# Designing a minibinder for a PqqD family protein

The target is a PqqD family protein, or possibly one domain of it: MLAMKIEISDEVLFQEVSGETVLLDLASEQYFGLDAVGTRVWQLLGAGASAEAVVETLLEEYEVEREQLAADIDELLGRLAEAGLIRIVDEAGD

The starting binder: NPPEDAYSLKLYLQPPDAEGLTEEEEAFYRRNEAVREKLARDARLLERAARKLARERGFDRRSLRRLIRELYEEAAGMDLEEYLEEFLQ

Computed backbone of the complex, before any changes:
Amino acid sequence: MLAMKIEISDEVLFQEVSGETVLLDLASEQYFGLDAVGTRVWQLLGAGASAEAVVETLLEEYEVEREQLAADIDELLGRLAEAGLIRIVDEAGD
Amino acid sequence: NPPEDAYSLKLYLQPPDAEGLTEEEEAFYRRNEAVREKLARDARLLERAARKLARERGFDRRSLRRLIRELYEEAAGMDLEEYLEEFLQ
């Protein structure tokens, strides 16, 4: 699961403001928001990080237990995919 | 840097017109109204540019919208409206 490839939608405009992110999905014309941690996740995904790399990076940046963080990131990625903001691609299935 | 941000993950993944938004979700969208308006303006400009090029060149509109956005990002620091103004003439 954490080794899955994640692709950010090419139909999203976004902007950071005060450490948070506002997103506009061009396909649905709906807005979404991310707090500081979610913004960091979005930045890492945009740089090509895997879910595992996101977790490893955030463990270095925040005081949080690995199991808690991994569960939170898994939920966030699922919610982003449901909203159409990312696609989760099986690493083995190009 | 020492962590100045206590770990907390709050999701604003319901759109602002959804029913049942929490007070925190409503506050998020209210304090970012200007950013949302800028994004809406950028979206309209991108769509206009893509429609123009699709008609003139016969290319797929969605692909053109993506390409124009990428070119804007490569232009770094330019207002999207100013960048596209000459393009849309």

All structures and outcomes here are computed predictions of the binding interface, not measurements.

1. If the binder carried Leu9Met/Arg36Phe, would its predicted binding get stronger? No, it stays about the same. In a binder loop, Met9 keeps leucine's contacts with target Val37, Asp72 and Leu76 and also reaches Val41 and Ile73. In the first helix, Phe36 adds target Val22 but loses the backbone hydrogen bond to Tyr31. Gains and losses may cancel, and the starting design remains the incumbent.

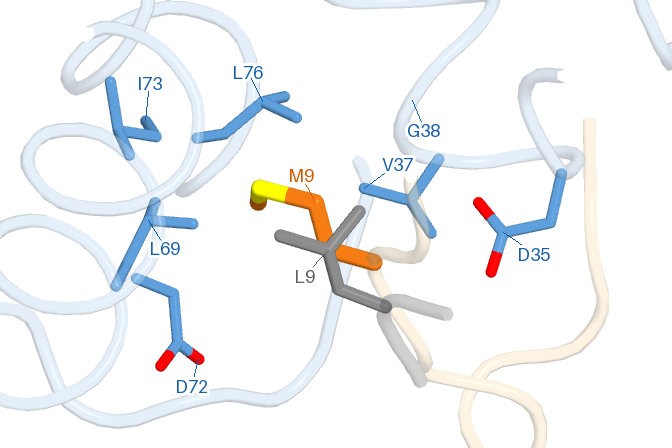
Leu9Met near target Val37, Asp72, Ile73 and Leu76, with the old side chain gray, the new one orange and target residues blue. These views use one predicted model apiece and draw its polar contacts as dashes; a bond that most other predictions lack is treated as absent in the text.

2. Does Asp42Gln/Tyr72Lys make the binder stickier in the model? Yes, stickier. Tyr72, in the second helix, had no steady contact, whereas Lys72 hydrogen-bonds to the backbone of target Asp10 and Val12 and lies against Leu13. Position 42 only grazes target Leu13 either way. Lysine's long reach and donor group are the likelier explanation, though neither substitution is isolated. Both carry forward.

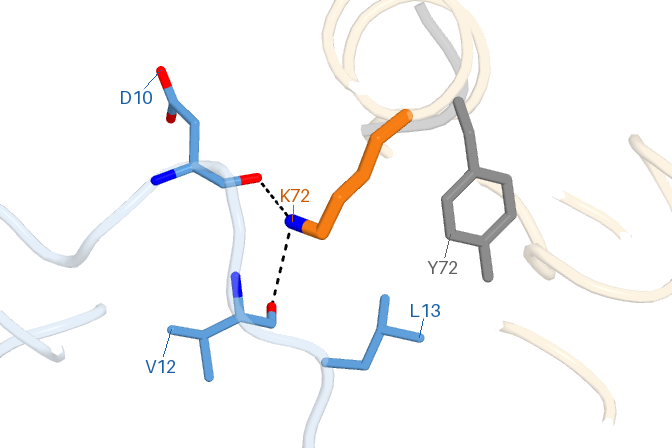
Tyr72Lys near target Asp10, Val12 and Leu13, with the old binder laid onto the new pose.

3. Does Lys10Tyr/Phe28Met reduce predicted affinity? Yes, it seems to decrease. Loop residue Lys10 held target Asp35 through packing and backbone hydrogen bonds, which Tyr10 loses. In the first helix, Met28 keeps only target Gly33 of the Glu20, Val22 and Gly33 surface that phenylalanine covered. Either loss could matter, and the pair is discarded.

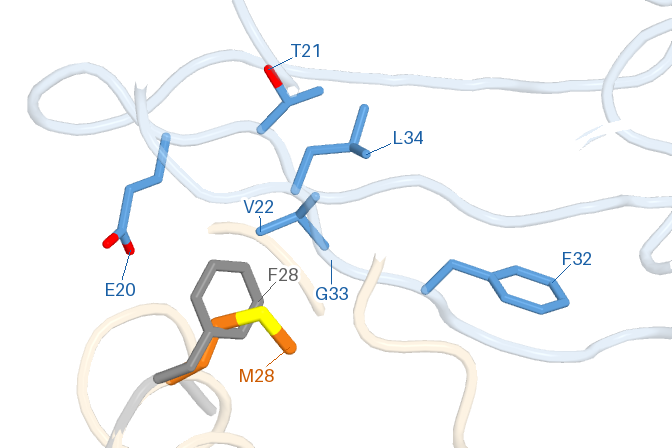
Phe28Met near target Glu20, Val22 and Gly33.

4. Does Arg36Ala/Ala40Pro strengthen or weaken the modelled complex? It weakens it greatly. Ala36 keeps the backbone hydrogen bond to target Tyr31 but no longer rests against it. Pro40 gains that contact, while binder Tyr29 loses its hydrogen bond to the same residue. A mid-helix proline lacks the amide hydrogen that the helix normally uses, so strain may add to the damage. The incumbent stays.

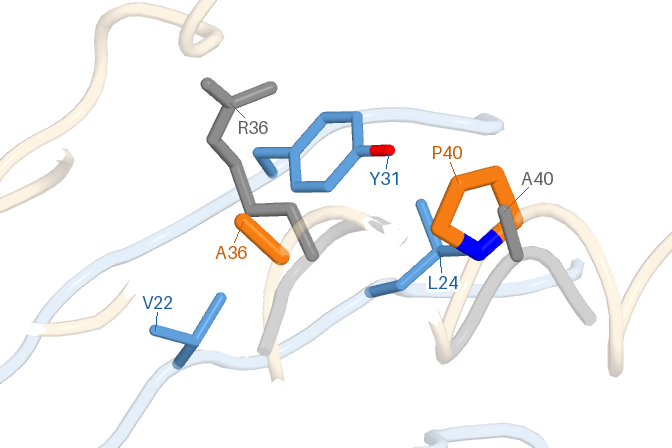
Arg36Ala/Ala40Pro near target Val22, Leu24 and Tyr31.

5. Can the Gln14Leu/Val35Pro variant out-bind the incumbent in the prediction? Yes, it can. Gln14, on the binder's strand, hardly met target Tyr31. Leu14 pairs with its backbone and lies along Tyr31, Phe32 and Gly33. In the first helix, Pro35 keeps target Val17 and Val22 but releases Gln15. Longer strand pairing and hydrophobic cover plausibly outweigh the hydrogen bonds lost by binder Tyr29 and Arg36. Both substitutions are kept.

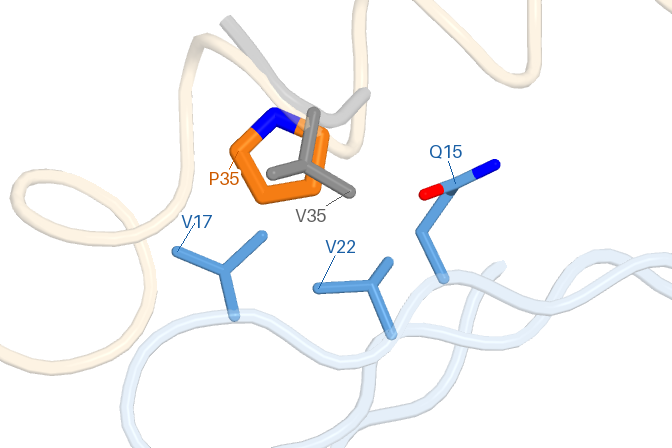
Val35Pro near target Gln15, Val17 and Val22.

6. Does Ser8Gly/Arg36Val cost any predicted binding? Yes, binding is lost. Val36 touches target Val22 and Tyr31 as arginine did, and position 8 stays marginal, so their own contacts explain little. Nearby, binder Lys10 loses part of its hold on target Asp35, perhaps because glycine loosens the loop. Neither is adopted.

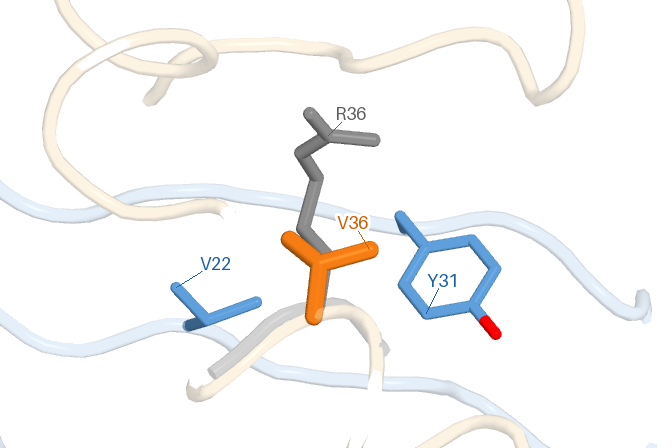
Arg36Val near target Val22 and Tyr31.

7. With Leu11Tyr/Arg65Tyr, would computed binding get stronger? No, it weakens instead. Strand residue Leu11 sat among target Phe32, Leu34, Leu76, Arg79 and Leu80. Tyr11 gains a hydrogen bond to Glu75 but loses Leu34, Leu80 and the backbone bond to Arg79, suggesting a poorer fit. In the second helix, Tyr65 cannot replace arginine's salt bridge to target Glu11. The incumbent stands.

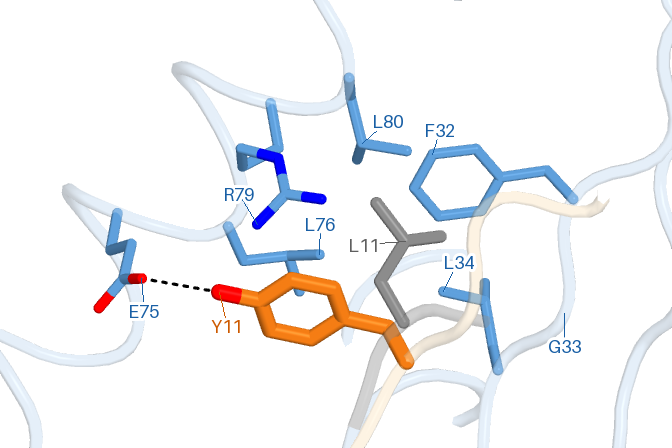
Leu11Tyr near target Phe32, Leu34, Glu75, Leu76, Arg79 and Leu80.

8. Is the binder predicted to be stickier with Tyr7Phe/Gln42Leu? No, less sticky. Loop residue Tyr7 lay against target Val37, Tyr62, Val64 and Leu69 and hydrogen-bonded to Asp72. Phe7, lacking the hydroxyl, loses both Asp72 and Leu69, while Leu42 remains peripheral. The hydroxyl may therefore help position the ring. The pair is dropped.

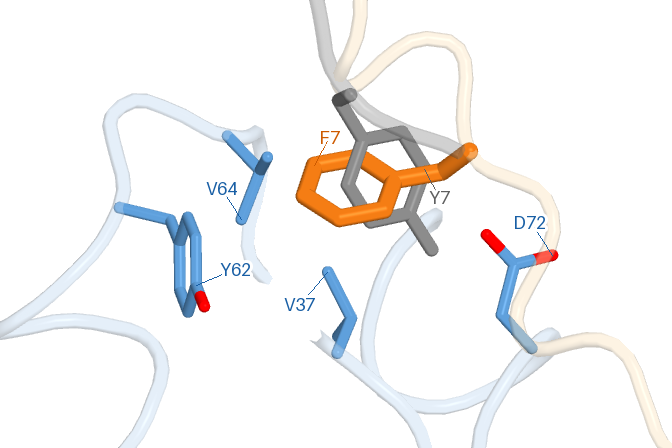
Tyr7Phe near target Val37, Tyr62, Val64 and Asp72, with the old binder laid onto the new pose.

9. Does Leu9Pro/Lys72Tyr lower the computed affinity? Yes, it appears to fall. Pro9 gives up leucine's contacts with target Val37, Asp72 and Leu76, and neighbouring Tyr7 loses much of its hold, as though proline had redirected the loop. Binder Tyr72 still meets target Leu13 but lacks lysine's hydrogen bond to the Asp10 backbone. The incumbent is unchanged.

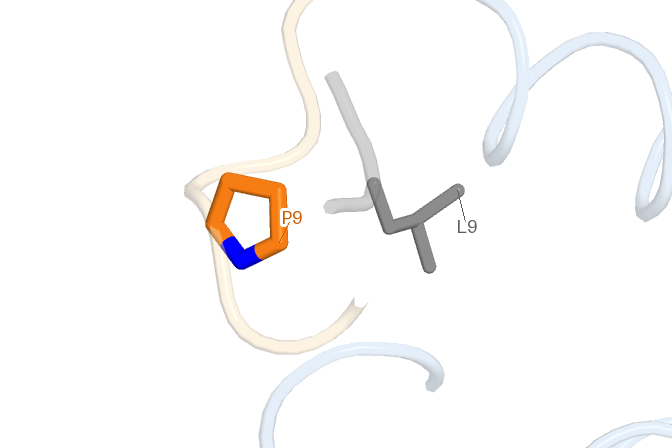
Leu9Pro, with the old binder laid onto the new pose and no target residue close enough to draw.

10. Does Tyr7Gln/Leu39Phe strengthen or weaken the predicted complex? It weakens it sharply. Gln7 only brushes target Gln68 and Asp72, abandoning the surface tyrosine covered. In the first helix, Phe39 keeps leucine's contacts with target Leu13, Phe14, Gln15, Val22, Leu23 and Leu24 and adds Tyr31. Losing the ring at position 7 is the visible harm, though crowding at 39 cannot be excluded. Both are rejected.

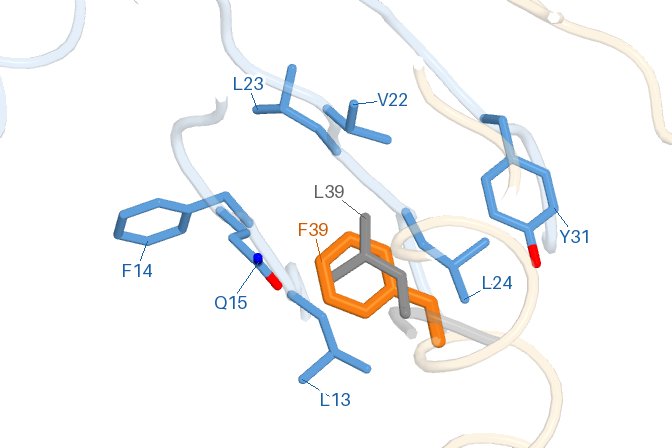
Leu39Phe near target Leu13, Phe14, Gln15, Val22, Leu24 and Tyr31.

11. Can Leu9Phe/Pro15Asp/Gln42Leu beat the incumbent in modelled binding? No, it falls short. Phe9 extends to target Val41, Leu58, Leu69 and Ile73, while binder Asp15 and Leu42 make only glancing contact. However, binder Tyr7 loses target Val37, and binder Leu11 loses Leu76 and its backbone bond to Arg79. The larger ring may gain ground by displacing its neighbours. None is retained.

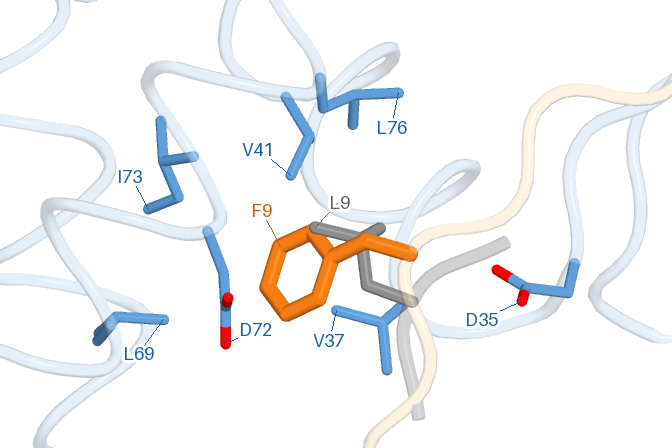
Leu9Phe near target Val37, Val41, Leu69, Ile73 and Leu76.

12. Does Leu11Ile/Phe28Trp cost anything in the binding prediction? Yes, some binding is lost. Ile11, branched closer to the backbone, loses target Phe32, Leu80 and the hydrogen bond to Arg79. Trp28 trades target Glu20 and Leu34 for Val22 and Phe32. Both substitutions are hydrophobic, so shape seems to matter as well. The incumbent stays.

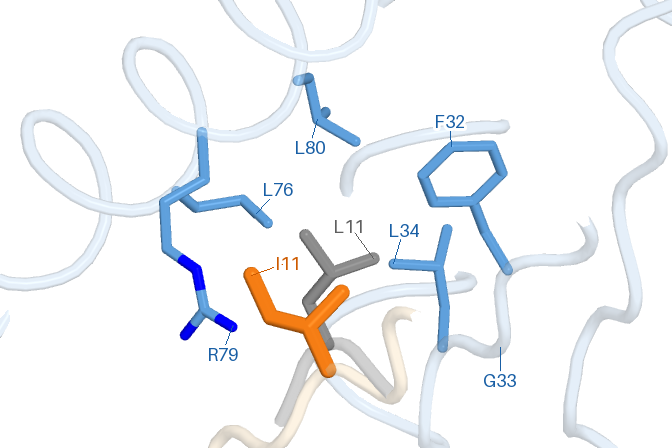
Leu11Ile near target Phe32, Leu34, Leu76, Arg79 and Leu80.

13. If the binder carried Leu11Ser/Arg31Tyr/Pro35Leu, would it be expected to bind more strongly? No, far more weakly. Ser11 hydrogen-bonds to target Arg79 but leaves Leu34, Leu76 and Leu80. In the first helix, Tyr31 forfeits arginine's salt bridge to target Glu20. Leu35 regains target Gln15, apparently too little to offset the lost hydrophobic cover and charge pairing. All are discarded.

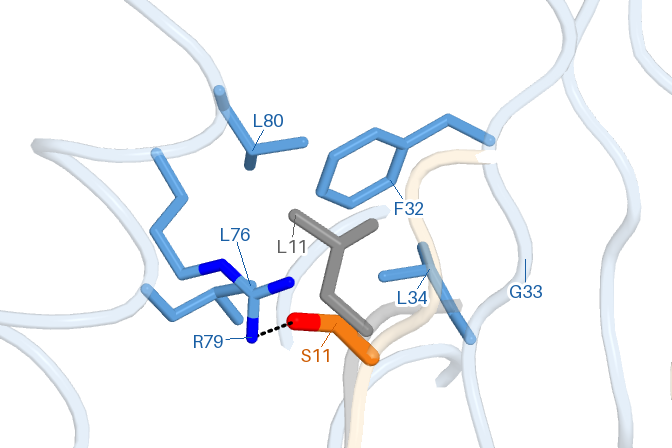
Leu11Ser near target Phe32, Leu34, Leu76, Arg79 and Leu80.

14. Does Lys10Arg/Leu11Met make the modelled binder stickier? No, about equally sticky. Arg10 preserves the positive charge and the contacts with target Asp35. Flexible Met11 reaches the same hydrophobic patch as leucine, although its backbone bond to target Arg79 is gone. These conservative substitutions seem tolerated, but the incumbent keeps its place.

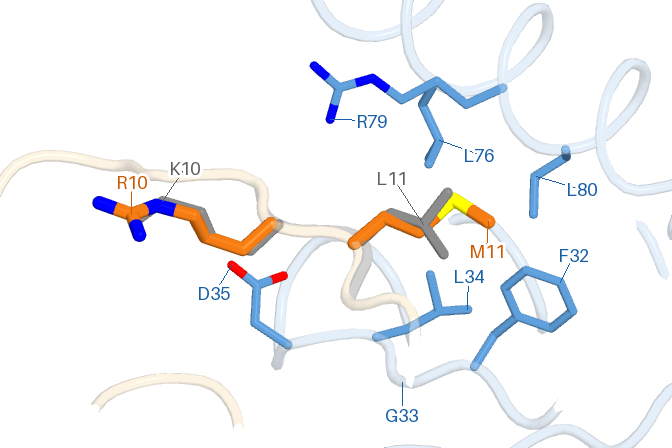
Lys10Arg/Leu11Met near target Phe32, Leu34, Asp35, Leu76, Arg79 and Leu80.

15. Does Leu9Val/Asp17Thr/Glu23Pro reduce predicted affinity? No, it seems to increase. Val9 keeps target Val37, Asp72 and Leu76, and binder Ser8 gains a hydrogen bond to target Asp35, though binder Leu11 loses Leu76. Positions 17 and 23 make no steady contact before or after. The contacts leave the gain largely unexplained, but removing acidic residues might help against an acidic target. This design becomes the incumbent.

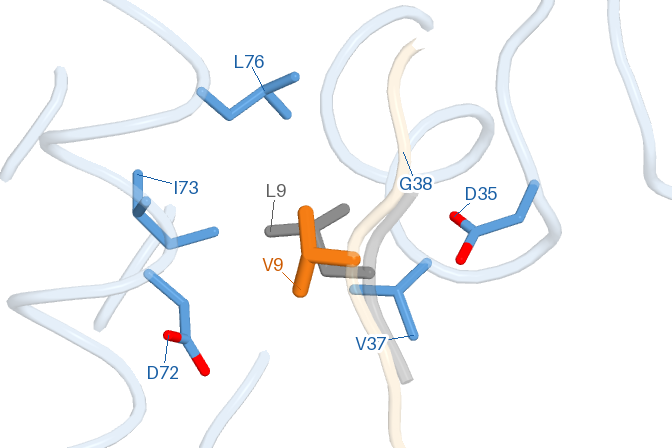
Leu9Val near target Asp35, Val37, Asp72 and Leu76.

16. Does Ala34Pro/Phe59Leu strengthen or weaken the computed complex? It does neither. Position 34 in the first helix and position 59 in a loop have no lasting contact with the target in either design, which is consistent with the tie. Neither carries forward.

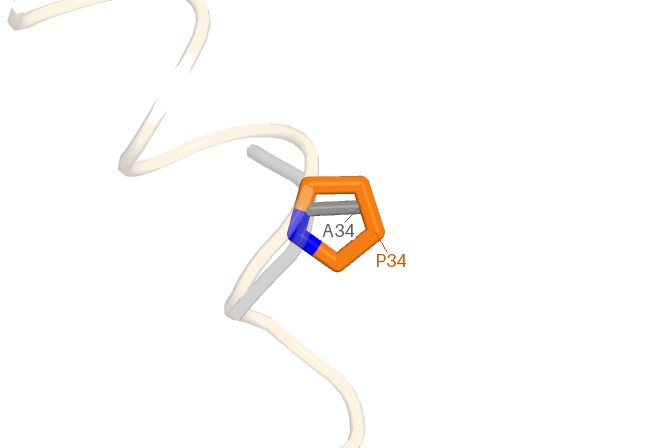
Ala34Pro, with no target residue close enough to draw.

17. Can the Tyr12Thr/Arg69Lys variant out-bind the incumbent in the model? No, it falls short. Thr12 keeps the strand's backbone bond to target Gly33 but loses tyrosine's packing there. In the second helix, Arg69 formed salt bridges with target Asp10 and Glu11, whereas Lys69 holds only Asp10. Arginine's broader charged group may span the pair better. The incumbent remains.

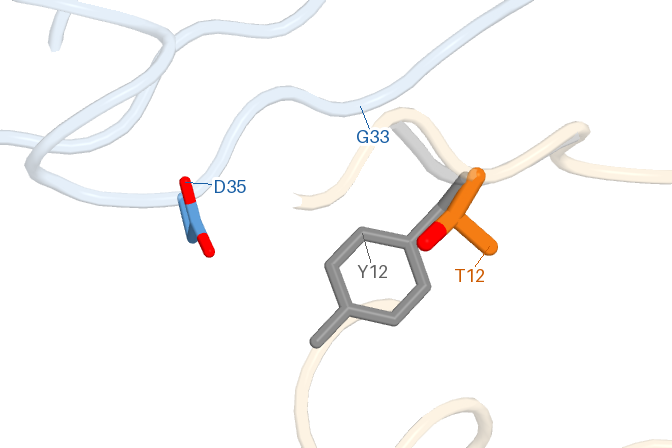
Tyr12Thr near target Gly33 and Asp35.

18. Does Phe28Met/Leu39Ser cost any modelled binding? Yes, a great deal. Met28 keeps phenylalanine's contacts with target Glu20, Gly33 and Leu34. Ser39, however, hardly reaches the surface that leucine covered, from target Leu13 to Gln15 and Val22 to Leu24. Vacating this largely hydrophobic patch is the likeliest cause, and the pair is rejected.

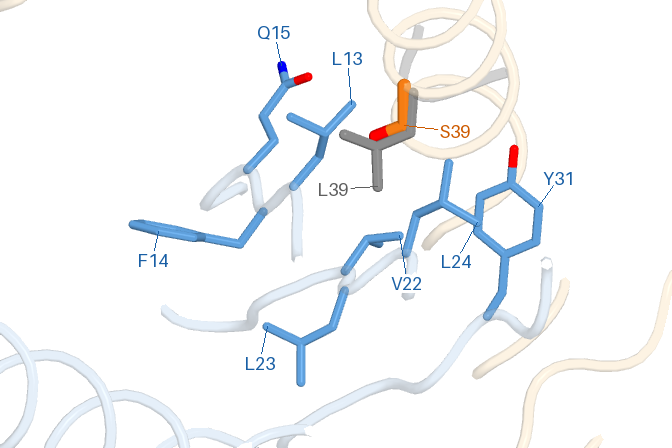
Leu39Ser near target Leu13, Phe14, Gln15, Val22, Leu23 and Leu24.

19. With Tyr7Asn/Leu39Ser, would predicted binding get stronger? No, it weakens. Asn7 loses tyrosine's packing and its hydrogen bond to target Asp72. Ser39 keeps only target Leu24 and a hydrogen bond to Gln15. Binder Arg36 and Ala40 gain backbone hydrogen bonds to target Tyr31, which may explain why the drop is milder than in design 18. The incumbent holds.

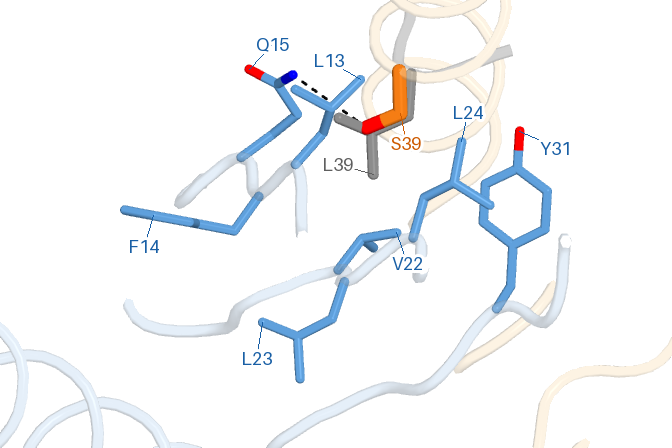
Leu39Ser near target Leu13, Gln15, Val22, Leu24 and Tyr31.

Design 15 is the best overall, with a confidently modelled interface and far better predicted binding than the start. It carries Leu9Val/Gln14Leu/Asp17Thr/Glu23Pro/Val35Pro/Asp42Gln/Tyr72Lys.

Its sequence: NPPEDAYSVKLYLLPPTAEGLTPEEEAFYRRNEAPREKLARQARLLERAARKLARERGFDRRSLRRLIRELKEEAAGMDLEEYLEEFLQ

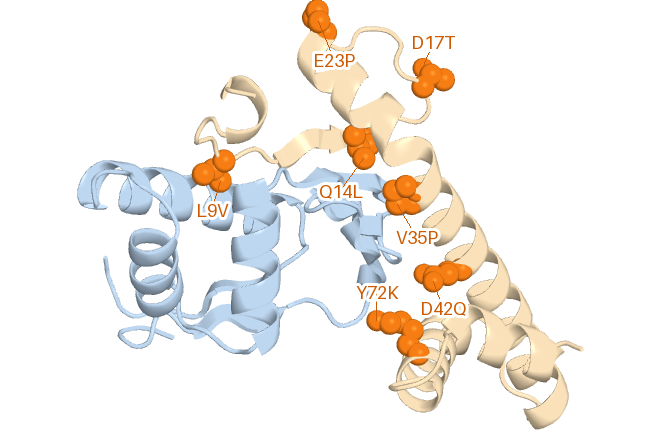
The whole final complex, with the target pale blue, the binder pale orange and side chains that differ from the start as orange spheres.

Because the substitutions came in groups, lessons about single positions are inferences. The predictions favor a binder whose backbone at positions 10, 12 and 14 pairs with target Asp35, Gly33 and Tyr31. Along this stretch they favor lysine or arginine at 10, leucine or methionine at 11 for the patch around target Phe32, Leu34 and Leu80, tyrosine at 12 and leucine at 14. In the preceding loop, Tyr7 supplies both a ring and a hydroxyl for target Asp72, and position 9 suits an aliphatic residue such as valine.

In the binder's helices, the predictions favor Phe28 over target Gly33 and Leu39 against target Leu13, Val22 and Leu24. They also favor long basic side chains: Arg31 for target Glu20, Arg65 and Arg69 for Glu11 and Asp10, and Lys72 for the neighbouring target backbone.

They disfavor small polar residues at binder positions 7, 11 and 39, added bulk that crowds neighbours, and the loss of salt bridges. Proline depends on its setting, appearing in improved designs at 23 and 35 but in poorer ones at 9 and 40.